The binder covered a patch on a DUF4031 domain-containing protein from Actinomycetota, made of two helical stretches, a loop and a strand proline. The patch mixed charged side chains with exposed backbone and nonpolar surface.

Target sequence: MLLIDRPIFHRDGRRFAHLISDLSLDELHDGARRLGLDRSFHRDHYDIPEEYVGEVLAAGVHQVDPREIVHALRRAGLRASRLQR

The binder was a 119-residue nanobody, with this starting sequence: EVQLVESGGGLVQAGGSLRLSCAASGFTVSDYPMGWYRQAPGKQRVVVASIFISGHTKYPDSVKGRFTISRDNAKNTVYLQMNSLKPEDTAVYYCAKTRFIFDPSDNHWGQGTQVTVSS

Computed backbone of the complex, before any changes:
């Protein structure tokens, strides 16, 4: 399932959200290509500018709390645990 | 293989209408953001209509209210309805499959179709 958080992360005066898969990087890359995001990948997520989050949600991507992003990535084995959990 | 074939261009008088068609193959048009762009002689290619996978549409102010993008998923075809045409709408019009919404240089492009609006 594709998941996105809320655009509350600030960088360089801009706000963005994170798009991830709770299953695999293959699912994430396929979904990102269909969303017109065939760039902006970093390690385990895509950065989604605030102004595009509405279109991602309208495409049926499930919105979650930012803490759930971290948990989903760890459960899927796409992000290492902080201290071996 | 991705292919996009535009048709429907031509010569039209100012105030007239045209409908452009973009027949797509190698992918499903409803699965990717699609757009219409135009390029006048000596100018950069610029967007004139977008349709996202959600079905939402977006237009620059220069054509808003006059141009309408749509898609027919059964025919795998994207359309541009152009009304109230002006001489400044004269350009080659391109259909595009979007790869990165913030930089259209990587789009898959059709061959283009000429639209000429006479006064």
């Amino acid at each position: 399932m594709l998941l996105i958080d809320r655009p509350i992360f600030h960088r360089d005066g801009r706000r963005f959200a994170h798009l991830i898969s709770d299953l695999s990087l293959d699912e994430l890359h396929d979904g990102a290509r269909r969303l017109g995001l065939d760039r902006s990948f970093h390690r385990d997520h895509y950065d989604i500018p605030e102004e595009y989050v509405g279109e991602v949600l309208a495409a049926g991507v499930h919105q979650v709390d930012p803490r759930e992003i971290v948990h989903a990535l760890r459960r899927a084995g796409l992000r290492a645990s902080r201290l071996q959990r | 293989e991705v292919q996009l074939v535009e048709s429907g261009g031509g010569l039209v008088q100012a105030g007239g209408s045209l409908r452009l068609s973009c027949a797509a193959s190698g992918f499903t048009v409803s699965d990717y953001p699609m757009g219409w762009y135009r390029q006048a002689p000596g100018k950069q290619r610029v967007v004139v209509a977008s349709i996202f996978i959600s079905g939402h549409t977006k237009y620059p102010d220069s054509v808003k209210g006059r141009f309408t993008i749509s898609r027919d998923n059964a025919k795998n075809t994207v359309y541009l309805q152009m009304n109230s045409l002006k001489p400044e709408d004269t350009a080659v019009y391109y259909c595009a499959k979007t790869r990165f919404i913030f930089d259209p240089s990587d789009n898959h492009w059709g061959q283009g179709t000429q639209v000429t609006v006479s006064s």

Its CDR1 lay against target residues R33 to G36, and CDR2 against the helix bearing Y52, E55, A58 and A59. CDR3 followed the target loop from G36 to R39 and reached P49 and Y52. All structures and binding outcomes here were predicted, not measured. Each variant was compared with the parent sequence, the best design up to that point.

## Variant 1: positions 31 and 106

The substitutions were D to Y at binder positions 31 and 106. D31 had packed and formed a salt bridge with target R34, while D106 had paired with target R39. The verdict was improved predicted binding, and both were carried forward.

Y31 still lay against R34, and Y106 both hydrogen-bonded to R39 and rested on it, while binder D103 lost its contacts there. Aromatic packing against arginine may have outweighed the lost salt bridges, though neither substitution was tested alone.

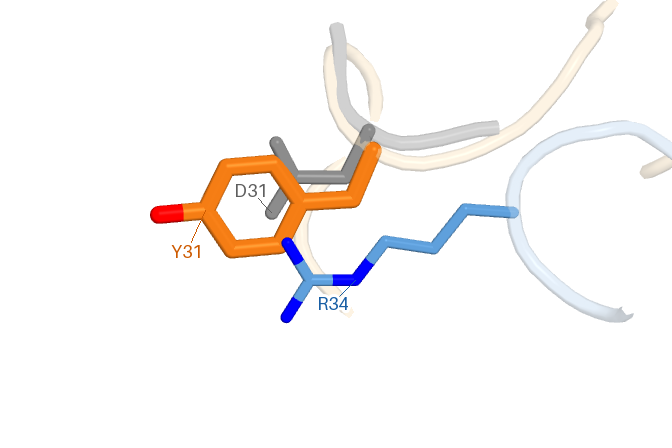
D to Y at position 31 beside target R34, with the old side chain gray, the new one orange and the target blue. Here and below, any dashes link polar atoms that lie close in one sampled model; some don't hold up in repeat predictions, and the text doesn't count them.

## Variant 2: positions 32 and 33

This variant tried Y to R at position 32 and P to G at position 33. Y32 had touched target R33 and R34, and P33 target L35 and G36. Binding dropped sharply, per the model.

No reliable pose emerged. Charge repulsion at 32 or a loosened backbone at 33 could have been responsible.

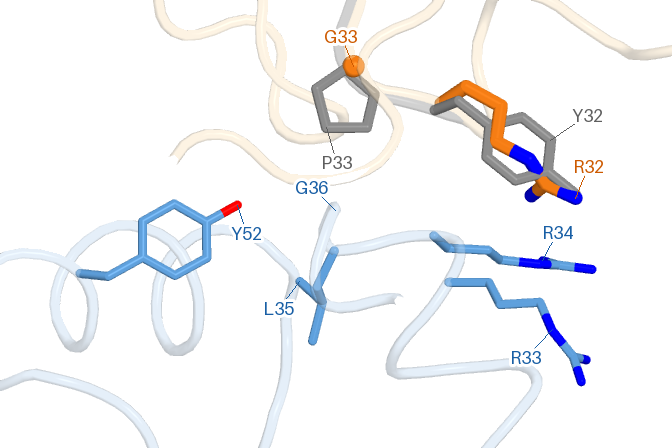
Y to R at position 32 and P to G at 33, overlaid on the parent pose with target R33, R34, L35, G36 and Y52.

## Variant 3: positions 99 and 102

R to D at position 99 accompanied F to I at position 102. R99 had held target D38 through a salt bridge and a backbone hydrogen bond, and F102 had rested on target P49. The computed call: far worse.

The binder could not be placed with confidence. An acid facing D38 probably incurred repulsion, but the lost ring could also have mattered.

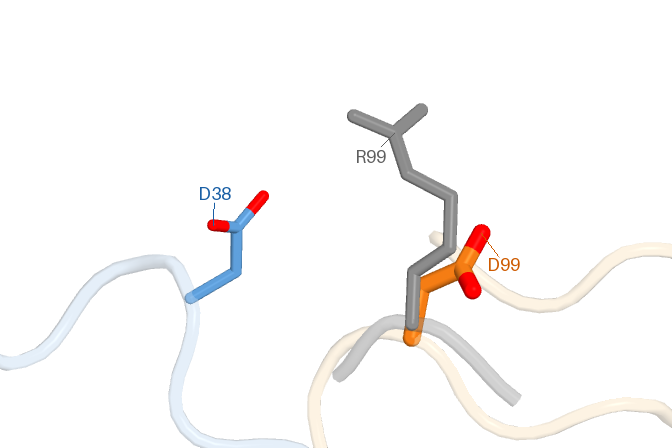
R to D at position 99, beside target D38.

## Variant 4: position 102

F to L at position 102 removed the ring that had met target P49. With this substitution applied, predicted binding was greatly reduced.

The model settled on no clear arrangement. Leucine is also hydrophobic, so the site seemed to need the size or flat face of phenylalanine, a common partner for proline.

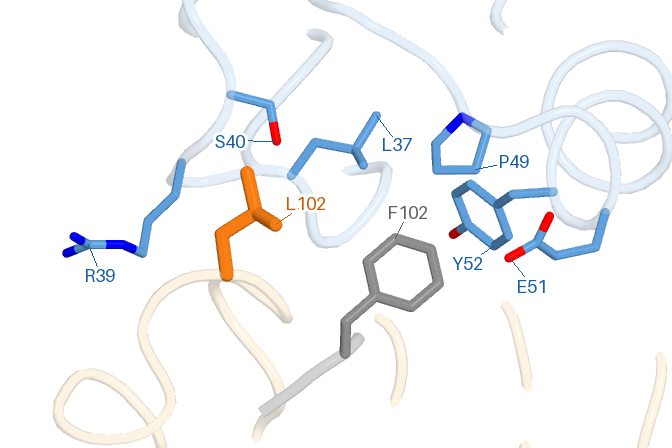
F to L at position 102, overlaid on the parent pose with target L37, R39, S40, P49, E51 and Y52.

## Variant 5: positions 99 and 106

R to N at position 99 and Y to G at position 106 replaced the binder's partners for target D38 and R39, respectively. This variant's engagement with the target was predicted to fade severely.

Its placement was uncertain. Asparagine cannot form a salt bridge and glycine has no side chain, so both holds on the loop may have weakened.

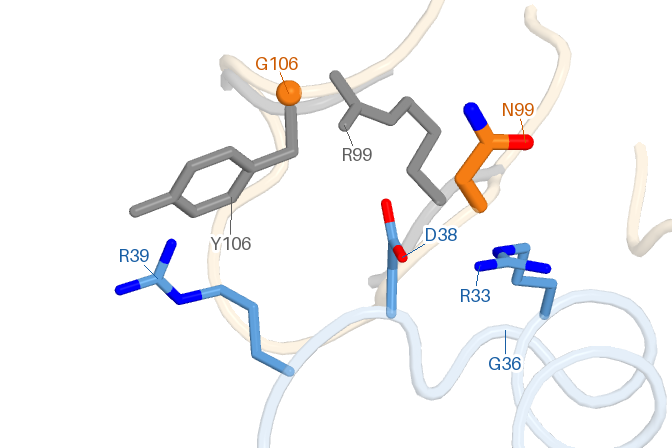
R to N at position 99 and Y to G at 106, overlaid on the parent pose with target R33, G36, D38 and R39.

## Variant 6: position 54

S to I at position 54 replaced a serine that had hydrogen-bonded to target E55 and touched A58. For this substitution, the modelled binding verdict was strongly unfavorable.

There was no dependable complex to inspect. Isoleucine lacks the hydroxyl, and its bulk may have crowded the target helix.

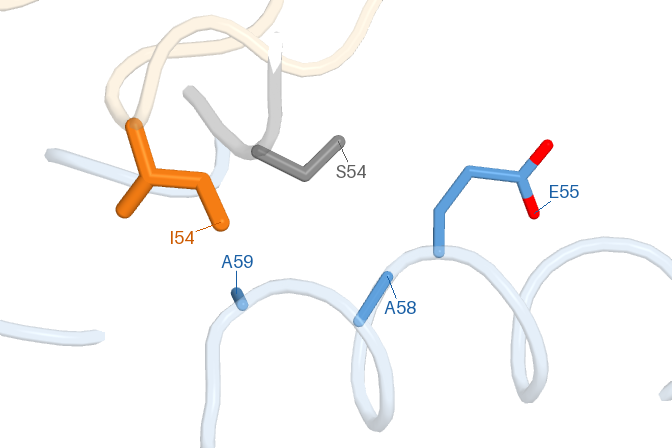
S to I at position 54, near target E55, A58 and A59.

## Variant 7: position 99

R to K at position 99 altered the side chain paired with target D38. The verdict was greatly reduced predicted binding.

No convincing pose remained. Positive charge alone was apparently insufficient, perhaps because arginine reaches farther and can engage both oxygens of a carboxylate.

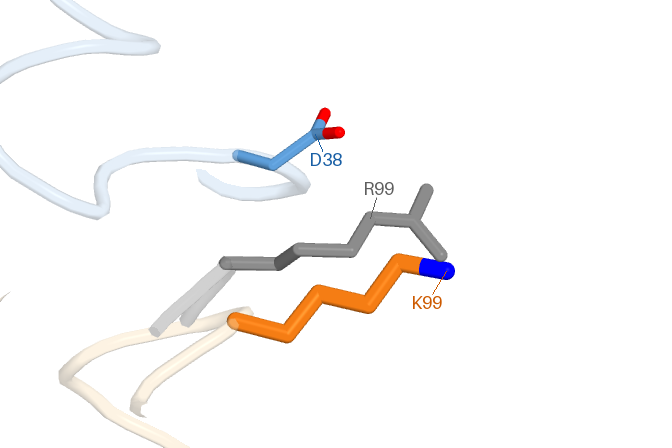
R to K at position 99, beside target D38.

## Variant 8: position 32

This variant tried Y to D at position 32, where tyrosine had lain against target R33 and R34. Binding fell steeply, per the model.

The new contacts could not be established. Although an acid complements two arginines in charge, this spot seemed to depend more on a broad packing surface.

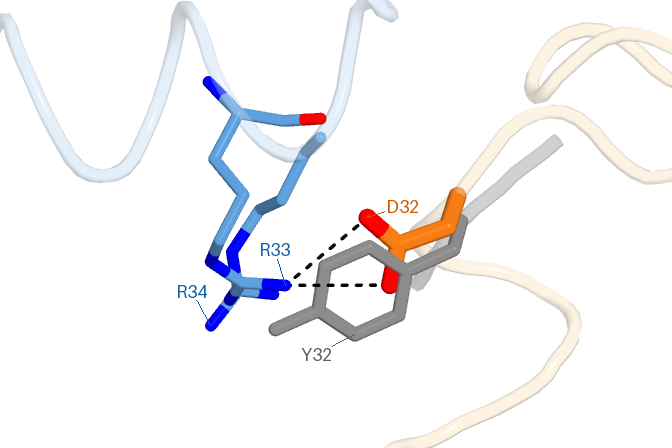
Y to D at position 32, near target R33 and R34.

## Variant 9: position 53

I to D at position 53 changed a residue that touched target R34 and A59 in the parent sequence. The predicted call: much worse.

The model found no trustworthy fit. Aspartate probably gave up nonpolar contact and put a charge where shedding water was costly.

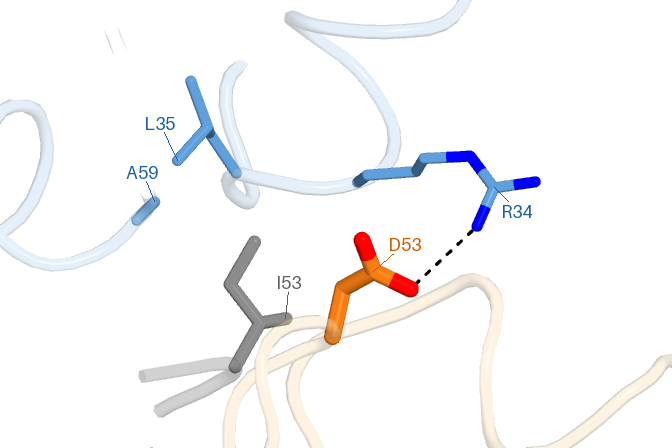
I to D at position 53, near target R34, L35 and A59.

## Variant 10: positions 31 and 32

Y to E at position 31 came with Y to Q at position 32. Both tyrosines had contacted target R34, and Y32 also R33. With these applied, expected binding was much reduced.

The pose was unresolved. Flexible polar side chains may have been poor replacements for the rings, consistent with variant 8, though the two effects could not be separated.

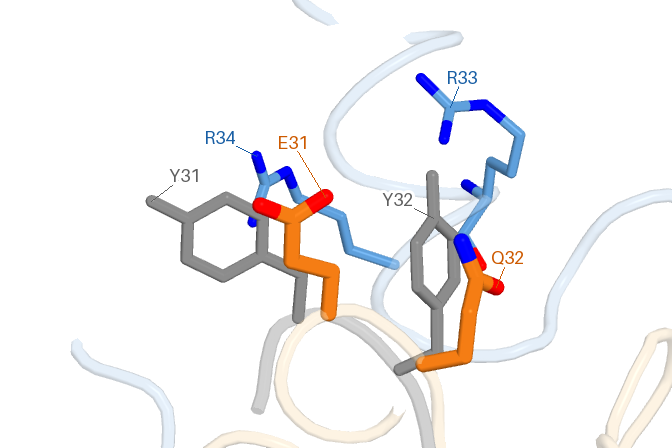
Y to E at position 31 and Y to Q at 32, near target R33 and R34.

## Variant 11: positions 33 and 101

P to V at position 33 accompanied I to V at position 101. P33 had touched target L35 and G36; I101 had touched target G36 and Y52, with a backbone hydrogen bond to G36. This variant's engagement was predicted to intensify, and it became the parent sequence.

V33 kept only the L35 contact, while V101 preserved all those of isoleucine. The contacts did not explain the gain, and neither valine could be credited alone.

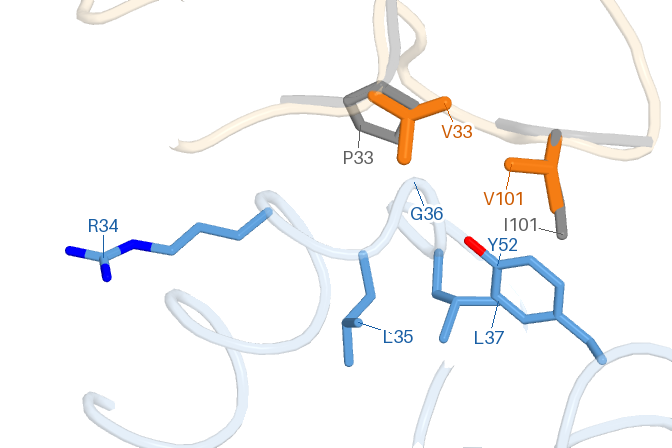
P to V at position 33 and I to V at 101, among target R34, L35, G36, L37 and Y52.

## Variant 12: positions 53 and 99

I to V at position 53 came with R to D at position 99. I53 had met target L35 and A59; R99 had formed backbone hydrogen bonds with target L37 and D38, plus the D38 salt bridge. For this pair, the computed binding verdict was heavily unfavorable.

V53 touched target R34 instead. D99 retained the backbone bond to D38 but brought two negative charges together, a likely penalty. Elsewhere, binder Y32 lost contact with R34, and binder S54 and Y106 lost their hydrogen bonds to target E55 and R39, suggesting a disturbance across all three CDRs.

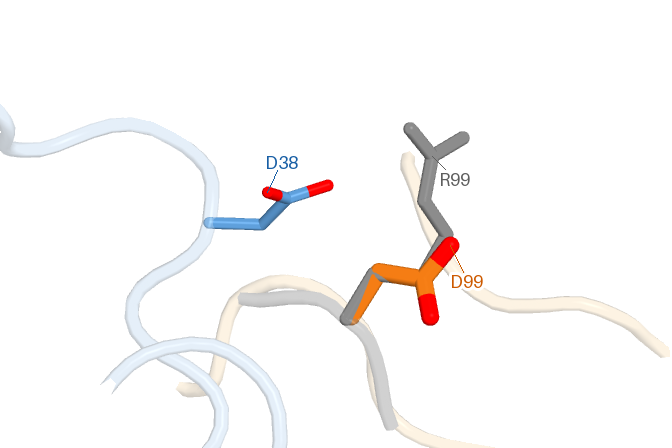
R to D at position 99, beside target D38.

## Variant 13: position 100

F to N at position 100 replaced a ring that had rested against target L37 and R39. The verdict was improved predicted binding, and N100 joined the parent sequence.

N100 hydrogen-bonded to the backbone of target D38. Binder R99 gained packing against D38, while binder Y31 lost contact with target R34. The loop's exposed backbone may have suited a small polar partner better than a ring.

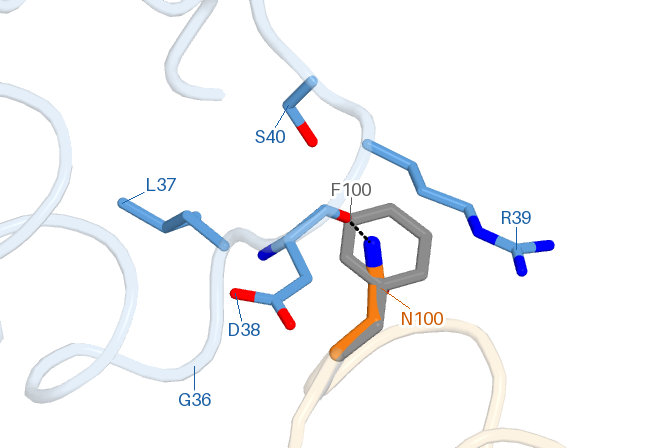
F to N at position 100, along target G36, L37, D38, R39 and S40.

## Variant 14: positions 32 and 52

This variant tried Y to D at position 32 and F to N at position 52. Binder Y32 had covered target R33 and R34, and binder F52 target Y52 and E55. Binding dropped markedly, per the model.

No credible complex resulted, plausibly because both helices lost an aromatic partner. D32 alone had been enough for a large loss in an earlier parent sequence.

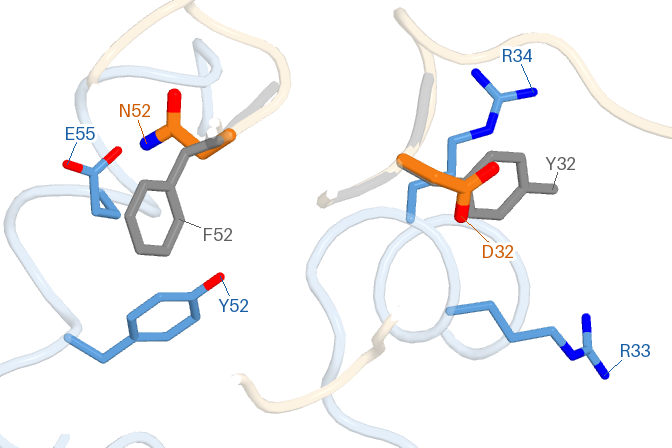
Y to D at position 32 and F to N at 52, overlaid on the parent pose with target R33, R34, Y52 and E55.

## Variant 15: position 102

F to H at position 102 changed the ring that by then contacted both P49 and Y52 of the target. The modelled call: far worse.

The binder's position was indeterminate. Together with the leucine result, this suggested a need for a ring that was both large and nonpolar.

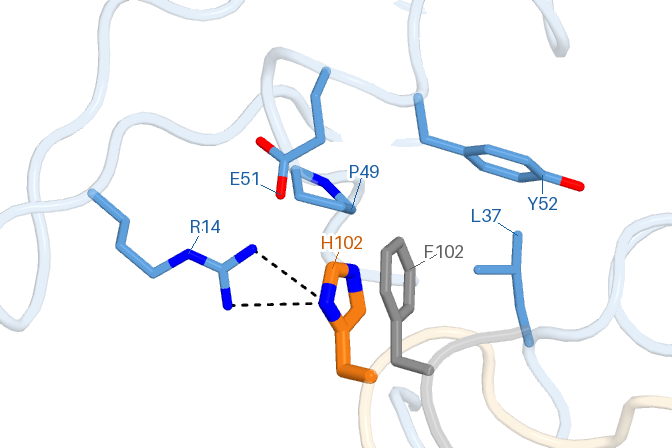
F to H at position 102, near target R14, L37, P49, E51 and Y52.

## Variant 16: positions 56 and 106

H to Y at position 56 accompanied Y to D at position 106. H56 had packed against and hydrogen-bonded to target E55, and Y106 had leaned on target R39. With both applied, predicted binding was severely reduced.

No firm pose was found. The starting design had accommodated D106, which cast some suspicion on the bulkier Y56 without isolating it.

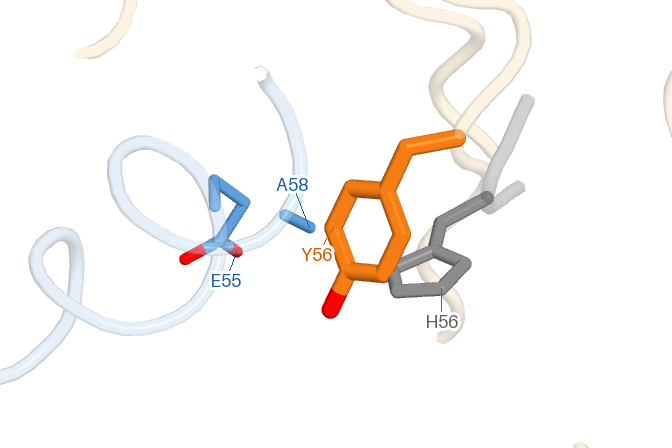
H to Y at position 56, near target E55 and A58.

## Variant 17: positions 52 and 54

F to N at position 52 came with S to M at position 54. Binder F52 had contacted target Y52 and E55, while S54 had hydrogen-bonded to E55 and touched target A58. This variant's engagement was predicted to fade drastically.

Its geometry remained uncertain. Lost ring packing, a missing hydroxyl or crowding by methionine could each have contributed.

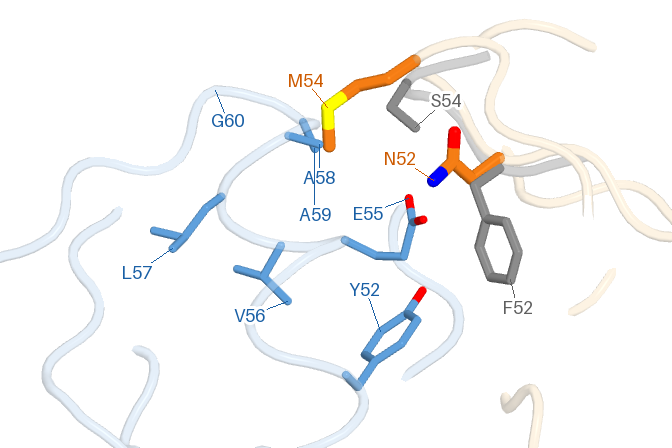
F to N at position 52 and S to M at 54, overlaid on the parent pose with target Y52 and E55 through G60.

## The resulting design

Variant 13 was the best overall, carrying Y31, V33, N100, V101 and Y106. Its predicted binding ranked far above that of the start, with moderate confidence in the interface.

Final sequence: EVQLVESGGGLVQAGGSLRLSCAASGFTVSYYVMGWYRQAPGKQRVVVASIFISGHTKYPDSVKGRFTISRDNAKNTVYLQMNSLKPEDTAVYYCAKTRNVFDPSYNHWGQGTQVTVSS

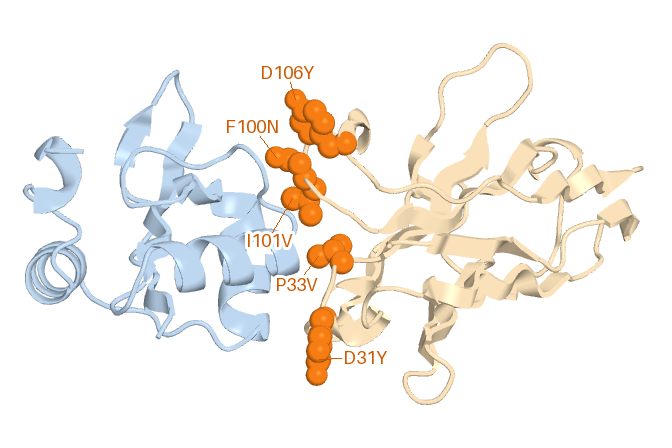
The final complex, with the target pale blue, the binder pale orange and side chains differing from the start as orange spheres.

## What the target favored

Along the target loop, the predictions favored binder R99 against D38, a small hydrogen-bonding N100, and backbone pairing from V101 to G36. They favored aromatic packing from binder Y32 onto target R33 and R34, and from binder F102 onto target P49 and Y52. At the second helix, they preferred a nonpolar I53 and a small, hydroxyl-bearing S54 on the binder. Binder V33, F52, H56 and Y106 also supplied contacts, though they, like V101, were only tested in combination.

The predictions disfavored acids at binder positions 32, 53 and 99, and bulk at 54. Even the conservative choices of lysine at 99 and leucine or histidine at 102 fared badly in the models, so shape appeared to matter alongside charge and hydrophobicity.